# A nanobody meets a phage tail assembly chaperone

The target is a tail assembly chaperone from an unclassified Caudoviricetes phage, possibly a single domain of it.

Target sequence: MASRFKDFGSPAADKTVPLTFRLYGEDFHAVPSIQGKTLMGLVAESSAEDPGESAKMVLGFFDKVLLAESLVRFNELIDSKDKIVPAETLAEIVGWLVEEYSGRPEEQRED

Starting nanobody: DVQLQASGGGSVQAGGSLRLSCVASQNIDDFILLGWYRQVPGSQRERVALIVFGFTRYAGSVEGRFTISRDNAKNSIYLQMNNLKPEDSAVYYCRAINSGSYWGQGTQVTVSS

This is the structural model for those sequences.
Amino acid sequence: MASRFKDFGSPAADKTVPLTFRLYGEDFHAVPSIQGKTLMGLVAESSAEDPGESAKMVLGFFDKVLLAESLVRFNELIDSKDKIVPAETLAEIVGWLVEEYSGRPEEQRED
Amino acid sequence: DVQLQASGGGSVQAGGSLRLSCVASQNIDDFILLGWYRQVPGSQRERVALIVFGFTRYAGSVEGRFTISRDNAKNSIYLQMNNLKPEDSAVYYCRAINSGSYWGQGTQVTVSS
């Protein structure tokens, strides 16, 4: 009877501070921890070598990790005609977010 | 469990070239981030080059001189380092990220003036 239950707890409850990056002087906030579903989906799609799929993964990543207000403002910024966000910059931001979610390479940085 | 084996380091005179290799124990198509990082003693590891979702990025100090690439058939990533400078001397580590984060053991690069 008691052997058919397991409580998986609250494994990321201590991660409460959003990640923040700044672009064109504006701050954008992302979830403190990436959803396991999101990571598994990205891993499943990573074997695609189609450039269109790569672009889709980058844009879809922001949709999944930016907090709601930041997502709206970010989409407005990257759609603007006067504040250009190069593709290289989008890739750099995604790389930084993935690194932060996966543990930084080394030491804690001073605040 | 993923294992990464880095190799190709060595000593070279300034202006020279080296090619680093990193062989993964599983298909590198399964990773969302592949990269090279470097560390000098007493400093934190710094990003040198990465491939994330198929896009490449480079540290400003190496752009135009270093090229990251991959060979899926060999489960390998590479770092071609041209026009090396003494400032490039460091231990170089490869990294791969999927649902976990994995590091190679490092390979020493020494550039003498």
């Amino acid at each position: 009877m008691a052997s058919r239950f397991k409580d998986f707890g609250s494994p990321a409850a201590d991660k409460t501070v959003p990640l923040t990056f700044r672009l064109y002087g504006e701050d954008f906030h992302a979830v403190p921890s990436i959803q396991g579903k999101t990571l598994m989906g990205l891993v499943a799609e990573s074997s695609a070598e189609d450039p269109g799929e790569s672009a889709k993964m980058v844009l879809g990543f922001f949709d999944k990790v930016l907090l709601a207000e930041s997502l709206v403002r970010f989409n407005e910024l990257i759609d603007s005609k006067d504040k250009i966000v190069p593709a290289e910059t989008l890739a750099e931001i995604v790389g930084w977010l993935v690194e932060e979610y996966s543990g930084r390479p080394e030491e804690q940085r001073e605040d | 469990d993923v294992q990464l084996q880095a190799s190709g380091g060595g000593s070279v005179q300034a202006g020279g070239s080296l090619r680093l290799s990193c062989v993964a124990s599983q298909n590198i198509d399964d990773f969302i981030l592949l990269g090279w990082y470097r560390q000098v003693p007493g400093s934190q590891r710094e990003r040198v080059a990465l491939i994330v979702f198929g896009f490449t990025r480079y540290a400003g100090s190496v752009e135009g001189r270093f090229t990251i690439s991959r060979d899926n058939a060999k489960n390998s990533i590479y770092l071609q380092m041209n026009n090396l400078k003494p400032e490039d001397s460091a231990v170089y580590y490869c990294r791969a990220i999927n649902s976990g984060s994995y590091w190679g053991q490092g390979t020493q690069v020494t550039v003498s003036s």

The nanobody sits against a largely helical surface. Its Ile32 in CDR1 and Phe53 and Phe55 in CDR2 cover a hydrophobic patch that includes the target's Leu42, Val58 and Val98. Nearby, its Arg57 and framework Arg47 form salt bridges with the target's Glu92 and Glu99, respectively. Numbering is sequential along each chain, with no antibody scheme.

Every structure and outcome here is computed, not measured. Each trial makes one or more swaps in the parent sequence, meaning the best design so far.

## The three loops against the helices

Is I32V harmful or helpful to the complex?

Prediction: harmful. The binder's Ile32 rests against the target's Leu42, Val43 and Val98. Valine, one carbon smaller, loses Val98 and probably leaves the patch underfilled.

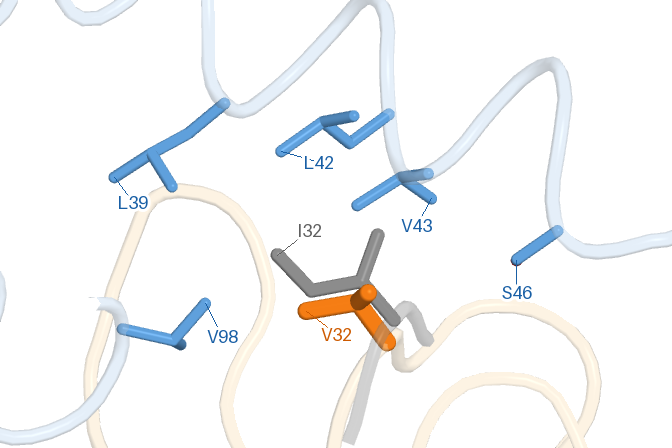
I32V near the target's Leu42, Val43 and Val98, with the old side chain gray, the new one orange and target residues blue. Here and below, any dashes link polar atoms that lie close in one sampled model; a bond that most other predictions lack is treated as absent in the text.

Does V52I make a stronger binder, a weaker one, or no change?

Prediction: stronger. Valine in this CDR2 position meets the target's Gly95, while isoleucine also reaches Ala91, Val94 and Val98. Glycine leaves room on a helix surface, which the extra carbon may help fill. V52I joins the parent sequence.

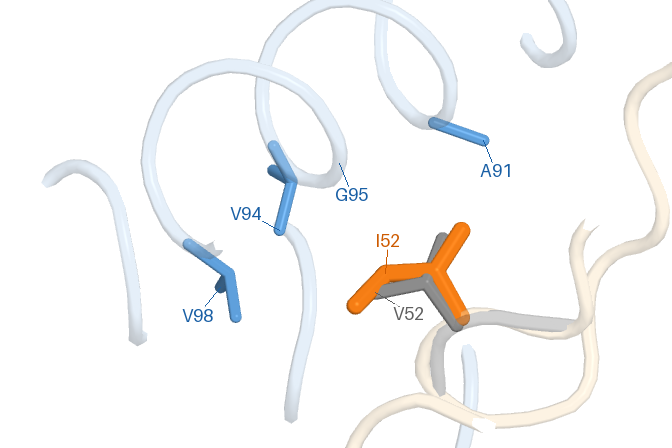
V52I beside the target's Ala91, Val94, Gly95 and Val98.

Is N98F, in CDR3, better, worse or the same for binding?

Prediction: worse. The ring finds only the target's Val43, which asparagine already touched. Meanwhile the binder's Ile52 loses Gly95 and Val98, so the bulk may unsettle packing elsewhere.

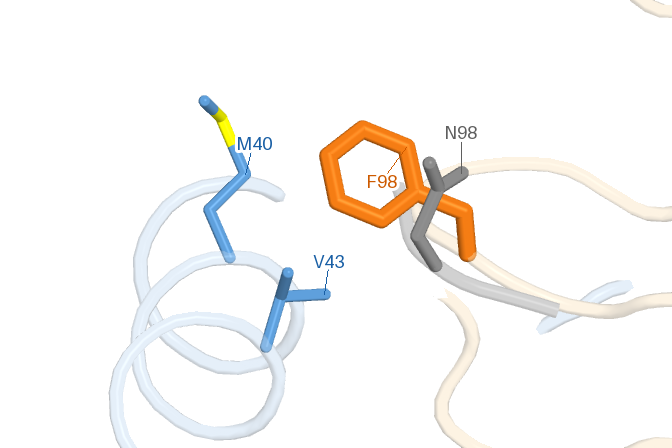
N98F near the target's Met40 and Val43.

## The CDR2 loop

Does F55V harm or help the complex?

Prediction: it harms it greatly. The binder's Phe55 spans the target's Ser54, Ala55, Val58 and Ala91. With valine, no reliable binding arrangement emerges, suggesting that a small hydrophobic group cannot replace the broad ring.

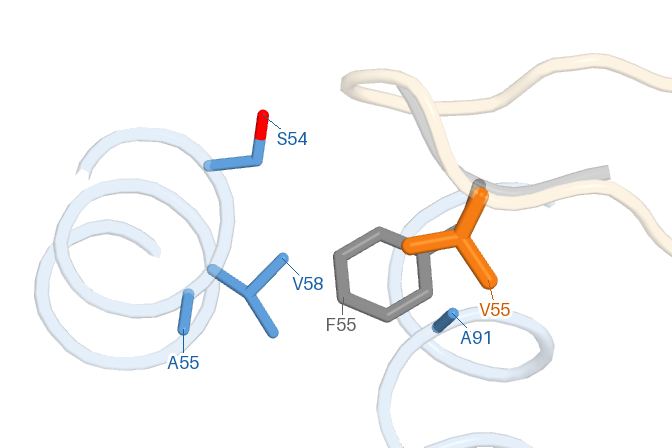
F55V by the target's Ser54, Ala55, Val58 and Ala91.

Where does R57K belong: stronger binder, weaker binder or no change?

Prediction: weaker. Lysine keeps the salt bridge to the target's Glu92 but trades arginine's packing against Glu88 for Glu92. Preserving the charge appears insufficient.

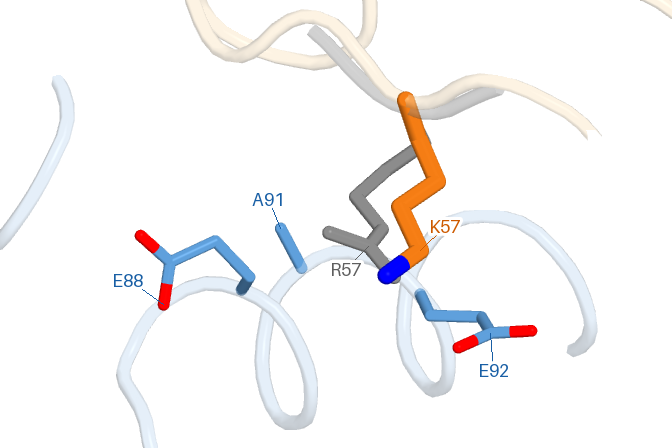
R57K beside the target's Glu88, Ala91 and Glu92.

Does G54S bind better, worse or the same?

Prediction: worse. The binder's Gly54 only grazes the target's Ser54, whereas serine hydrogen-bonds to it. But the neighbouring binder Phe53 loses its own backbone bond to that residue, along with its Leu42 contact, apparently a poor trade.

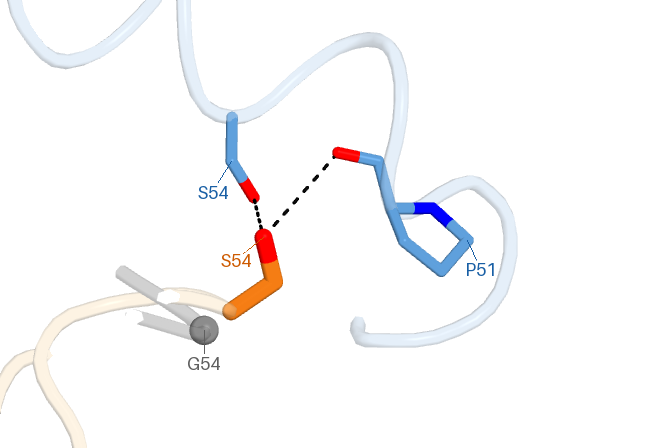
G54S near the target's Pro51 and Ser54.

Is G54I harmful or helpful?

Prediction: very harmful. Isoleucine adds contact with the target's Pro51 and Ser54, yet the binder's Leu33 leaves Val98 and its Arg47 loses a salt bridge to Glu92. With both polar and hydrophobic replacements faring worse, the loop may need glycine's small size or backbone freedom.

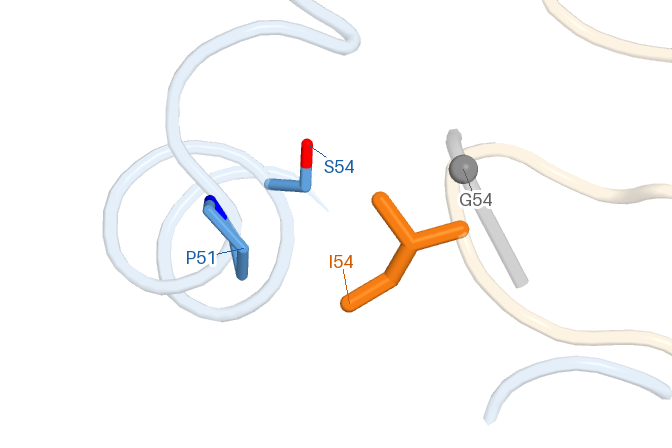
G54I near the target's Pro51 and Ser54.

## Around the rim of the patch

Do D29S, I52V and R57K together give a stronger binder, a weaker one, or no change?

Prediction: weaker. Ser29 in CDR1 removes a likely repulsion from the target's Glu49 but gives up a backbone hydrogen bond to Ser46. Val52 loses the target's Ala91 and Val98, and Lys57 loses Glu88. Both CDR2 residues were already less favored individually, so serine's own effect is unclear.

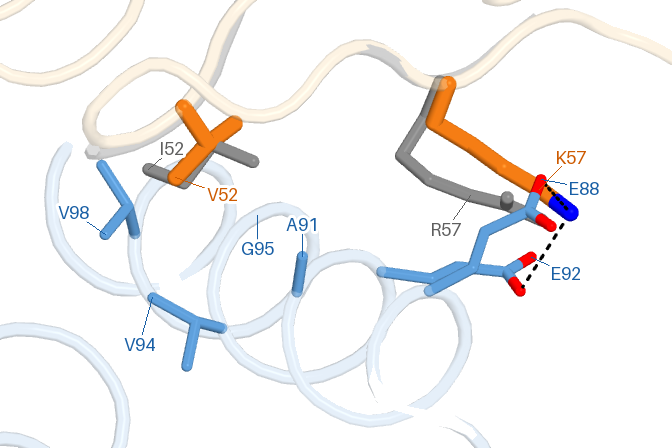
I52V and R57K near the target's Glu88, Ala91, Glu92 and Val98.

Is the D29E, D30Y and F55D variant better, worse or the same?

Prediction: far worse, with no dependable pose. The binder's Asp29 bonded to the target's Ser46, and Asp30 had only glancing contacts. Replacing Phe55 with a charge beside the target's Val58 and Ala91 is the likeliest cause, though this trial cannot separate the swaps.

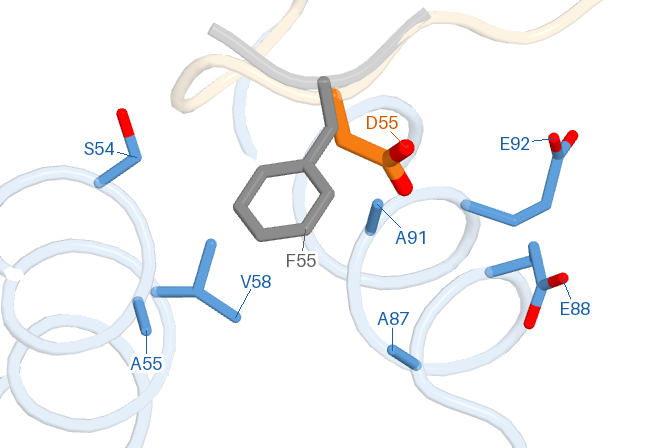
F55D laid onto the parent's pose, near the target's Ala55, Val58 and Ala91.

Is I32M harmful or helpful?

Prediction: roughly neutral. Methionine keeps the target's Leu42 and exchanges Val43 and Val98 for Leu39. Unlike valine, it may be long enough to make up for lost contacts. The parent keeps Ile32.

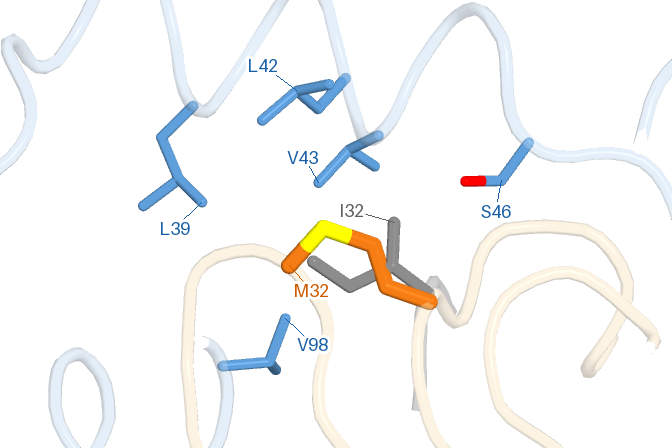
I32M among the target's Leu39, Leu42, Val43 and Val98.

How do R57Y, N98D and S99G sort together: stronger, weaker or unchanged?

Prediction: stronger. Tyr57 gives up arginine's salt bridge but lies across the target's Glu88, Ala91 and Glu92. In CDR3, Asp98 loses steady contact with the target's Val43 and Gly99 only brushes the surface, while the binder's Arg95 gains a salt bridge to Glu99. No single swap can be credited from this trial, and all three are carried forward.

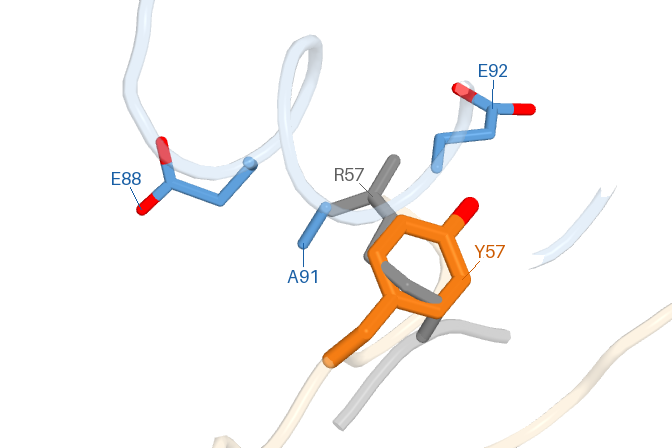
R57Y beside the target's Glu88, Ala91 and Glu92.

## The aromatic rings and their neighbours

Is F55Y better, worse or the same for binding?

Prediction: better. Tyrosine retains phenylalanine's contacts with the target's Ser54, Ala55, Val58 and Ala91, and the binder's Phe53 now reaches Val98. The rings may settle more snugly, but no hydrogen bond explains the hydroxyl's benefit. Tyr55 enters the parent sequence.

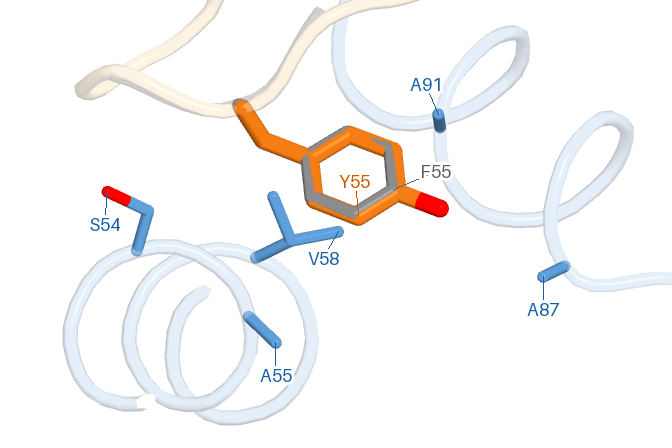
F55Y by the target's Ser54, Ala55, Val58 and Ala91.

Are F53L, R95D and D98V together harmful or helpful?

Prediction: very harmful. Leu53 keeps the target's Met57 and Val58 but loses the ring's contacts with Leu42, Phe61, Val94 and Val98. Asp95 trades arginine's salt bridges to the target's Glu99 and Glu107 for one to Arg104. Val98 on the binder gains the target's Val43, probably too little to offset these losses.

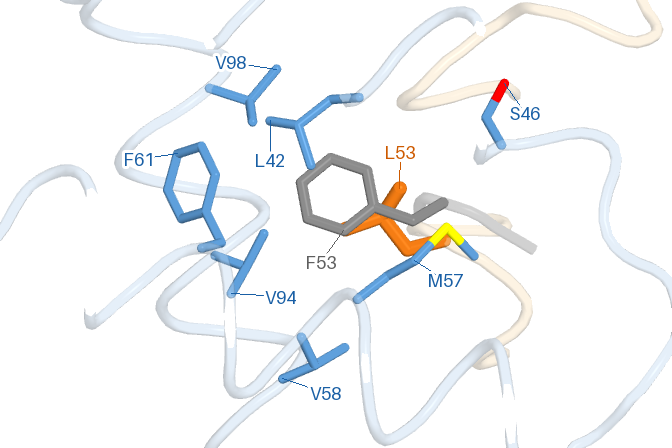
F53L near the target's Leu42, Met57, Val58, Phe61 and Val94.

Does F53Y give a stronger binder, a weaker one, or no change?

Prediction: weaker. The new hydroxyl bonds to the backbone of the target's Leu42, but the ring stops packing against Leu42 and Val98, and the pose shifts. This hydrophobic pocket seems to accommodate a polar tip only at a cost.

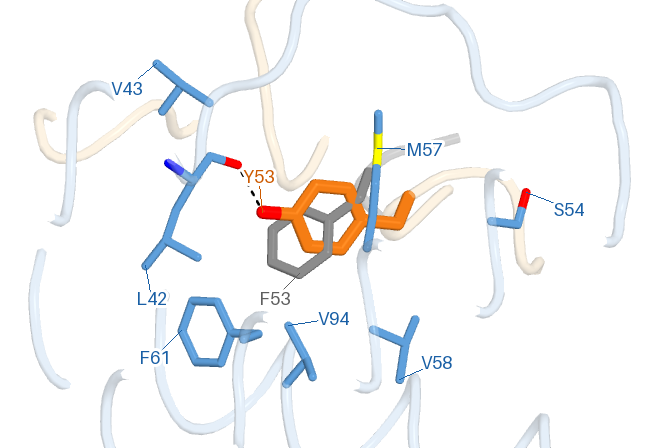
F53Y among the target's Leu42, Met57, Val58, Phe61 and Val94.

Is the combination of D30R, I52V and Y57K better, worse or the same?

Prediction: far worse. Arg30, like the aspartate before it, merely skims the target's Val43. Val52 touches Val94 and Gly95, where isoleucine's contacts had become faint. Lys57 forms a salt bridge with the target's Glu92 but loses tyrosine's coverage of Glu88 and Ala91, plausibly part of the cost.

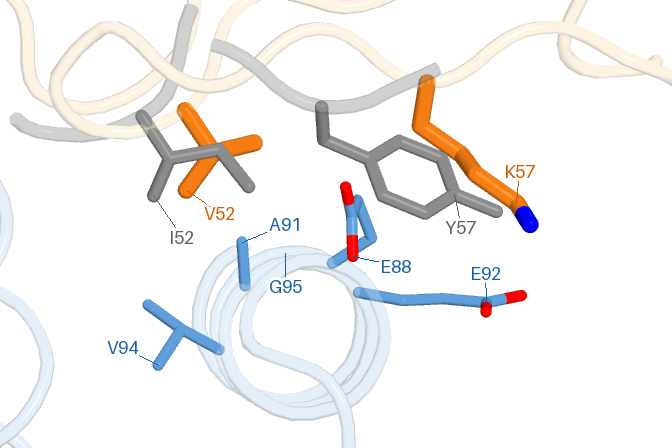
I52V and Y57K near the target's Glu88, Glu92, Val94 and Gly95.

## The CDR3 edge and the CDR2 face

Does G100L harm or help the complex?

Prediction: neither. The binder's Gly100 grazes the target's Ser102. Leucine touches Gly103, and the binder's Gly99 gains a backbone hydrogen bond there, but these peripheral contacts seem to add little. The parent is unchanged.

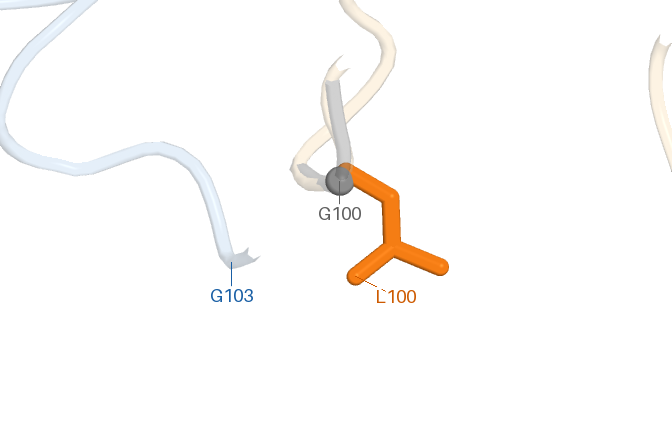
G100L beside the target's Gly103.

Do F53L, Y57N and D98A make the binder stronger, weaker or no different?

Prediction: much weaker. Leu53 again loses most of phenylalanine's hydrophobic neighbours, and Asn57 scarcely reaches the target's Glu92, leaving Glu88 and Ala91 uncovered. Ala98 picks up the target's Val43. Losing two rings probably dominates, though their shares are unknown.

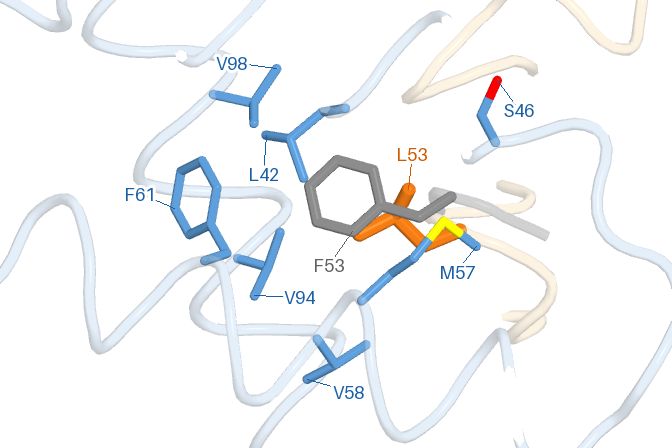
F53L near the target's Leu42, Val58, Phe61 and Val98.

Is the I52V, Y55F and G100R variant better, worse or the same?

Prediction: far worse. Val52 sits against the target's Ala91, Val94 and Gly95, Phe55 trades Ala91 for Ala87, and Arg100 finds no firmer hold than glycine. The binder's Arg47 also loses the target's Glu92 and Trp96. Two earlier gains are reversed here, but the contacts do not fully explain so large a drop.

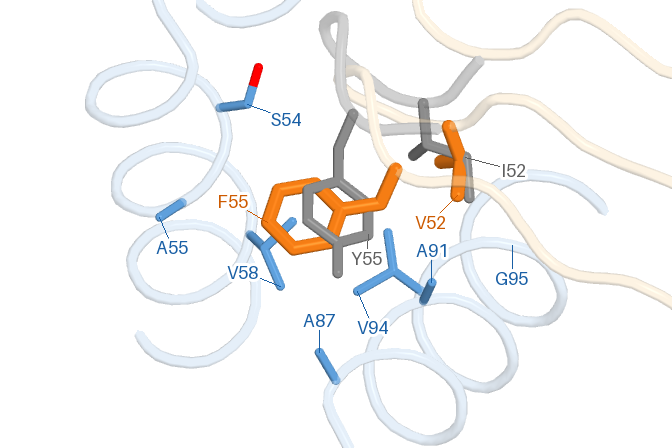
Y55F and I52V near the target's Val58, Ala87, Ala91 and Val94.

Is Y57R harmful or helpful?

Prediction: harmful. Arginine restores the salt bridge to the target's Glu92 but loses tyrosine's packing against Ala91 and Glu92. This isolates position 57 and suggests that a flat ring suits this stretch of helix better than a complementary charge.

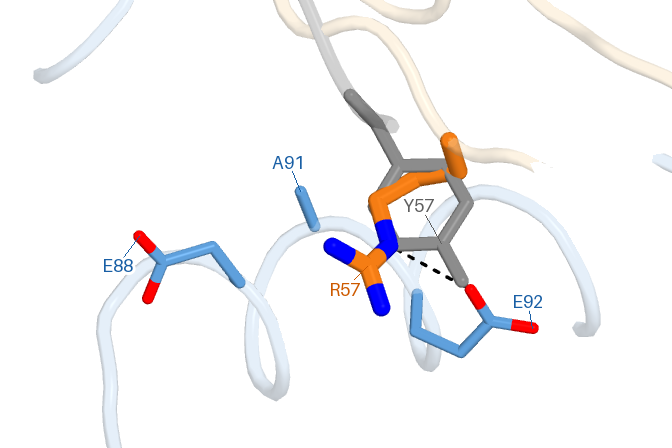
Y57R beside the target's Glu88, Ala91 and Glu92.

## What this target wants

The best design overall carries V52I, F55Y, R57Y, N98D and S99G. It is predicted to bind far better than the start, with a confidently modelled interface.

Final nanobody: DVQLQASGGGSVQAGGSLRLSCVASQNIDDFILLGWYRQVPGSQRERVALIIFGYTYYAGSVEGRFTISRDNAKNSIYLQMNNLKPEDSAVYYCRAIDGGSYWGQGTQVTVSS

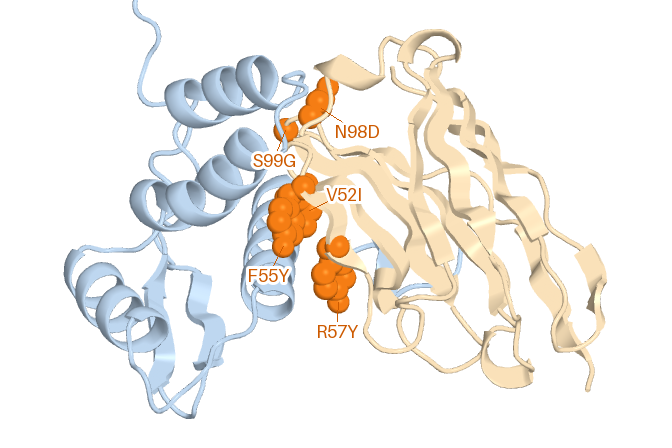
The final complex, with the target pale blue, the binder pale orange and side chains that differ from the start as orange spheres.

The predictions favor an aromatic CDR2: phenylalanine at 53 in the pocket around the target's Leu42, Val58 and Phe61, tyrosine at 55 over Ala55 and Ala91, and tyrosine at 57 along Glu88 and Glu92. They also favor isoleucine at binder position 52, glycine at 54, and isoleucine or methionine at 32. The binder's Arg47 and Arg95 pair with the target's glutamates, notably Glu99, though neither is tested alone.

The predictions argue against shrinking the rings, adding a hydroxyl at 53, placing a side chain at 54 or putting phenylalanine at 98. At 57, they prefer broad packing to a positive charge, even beside two glutamates.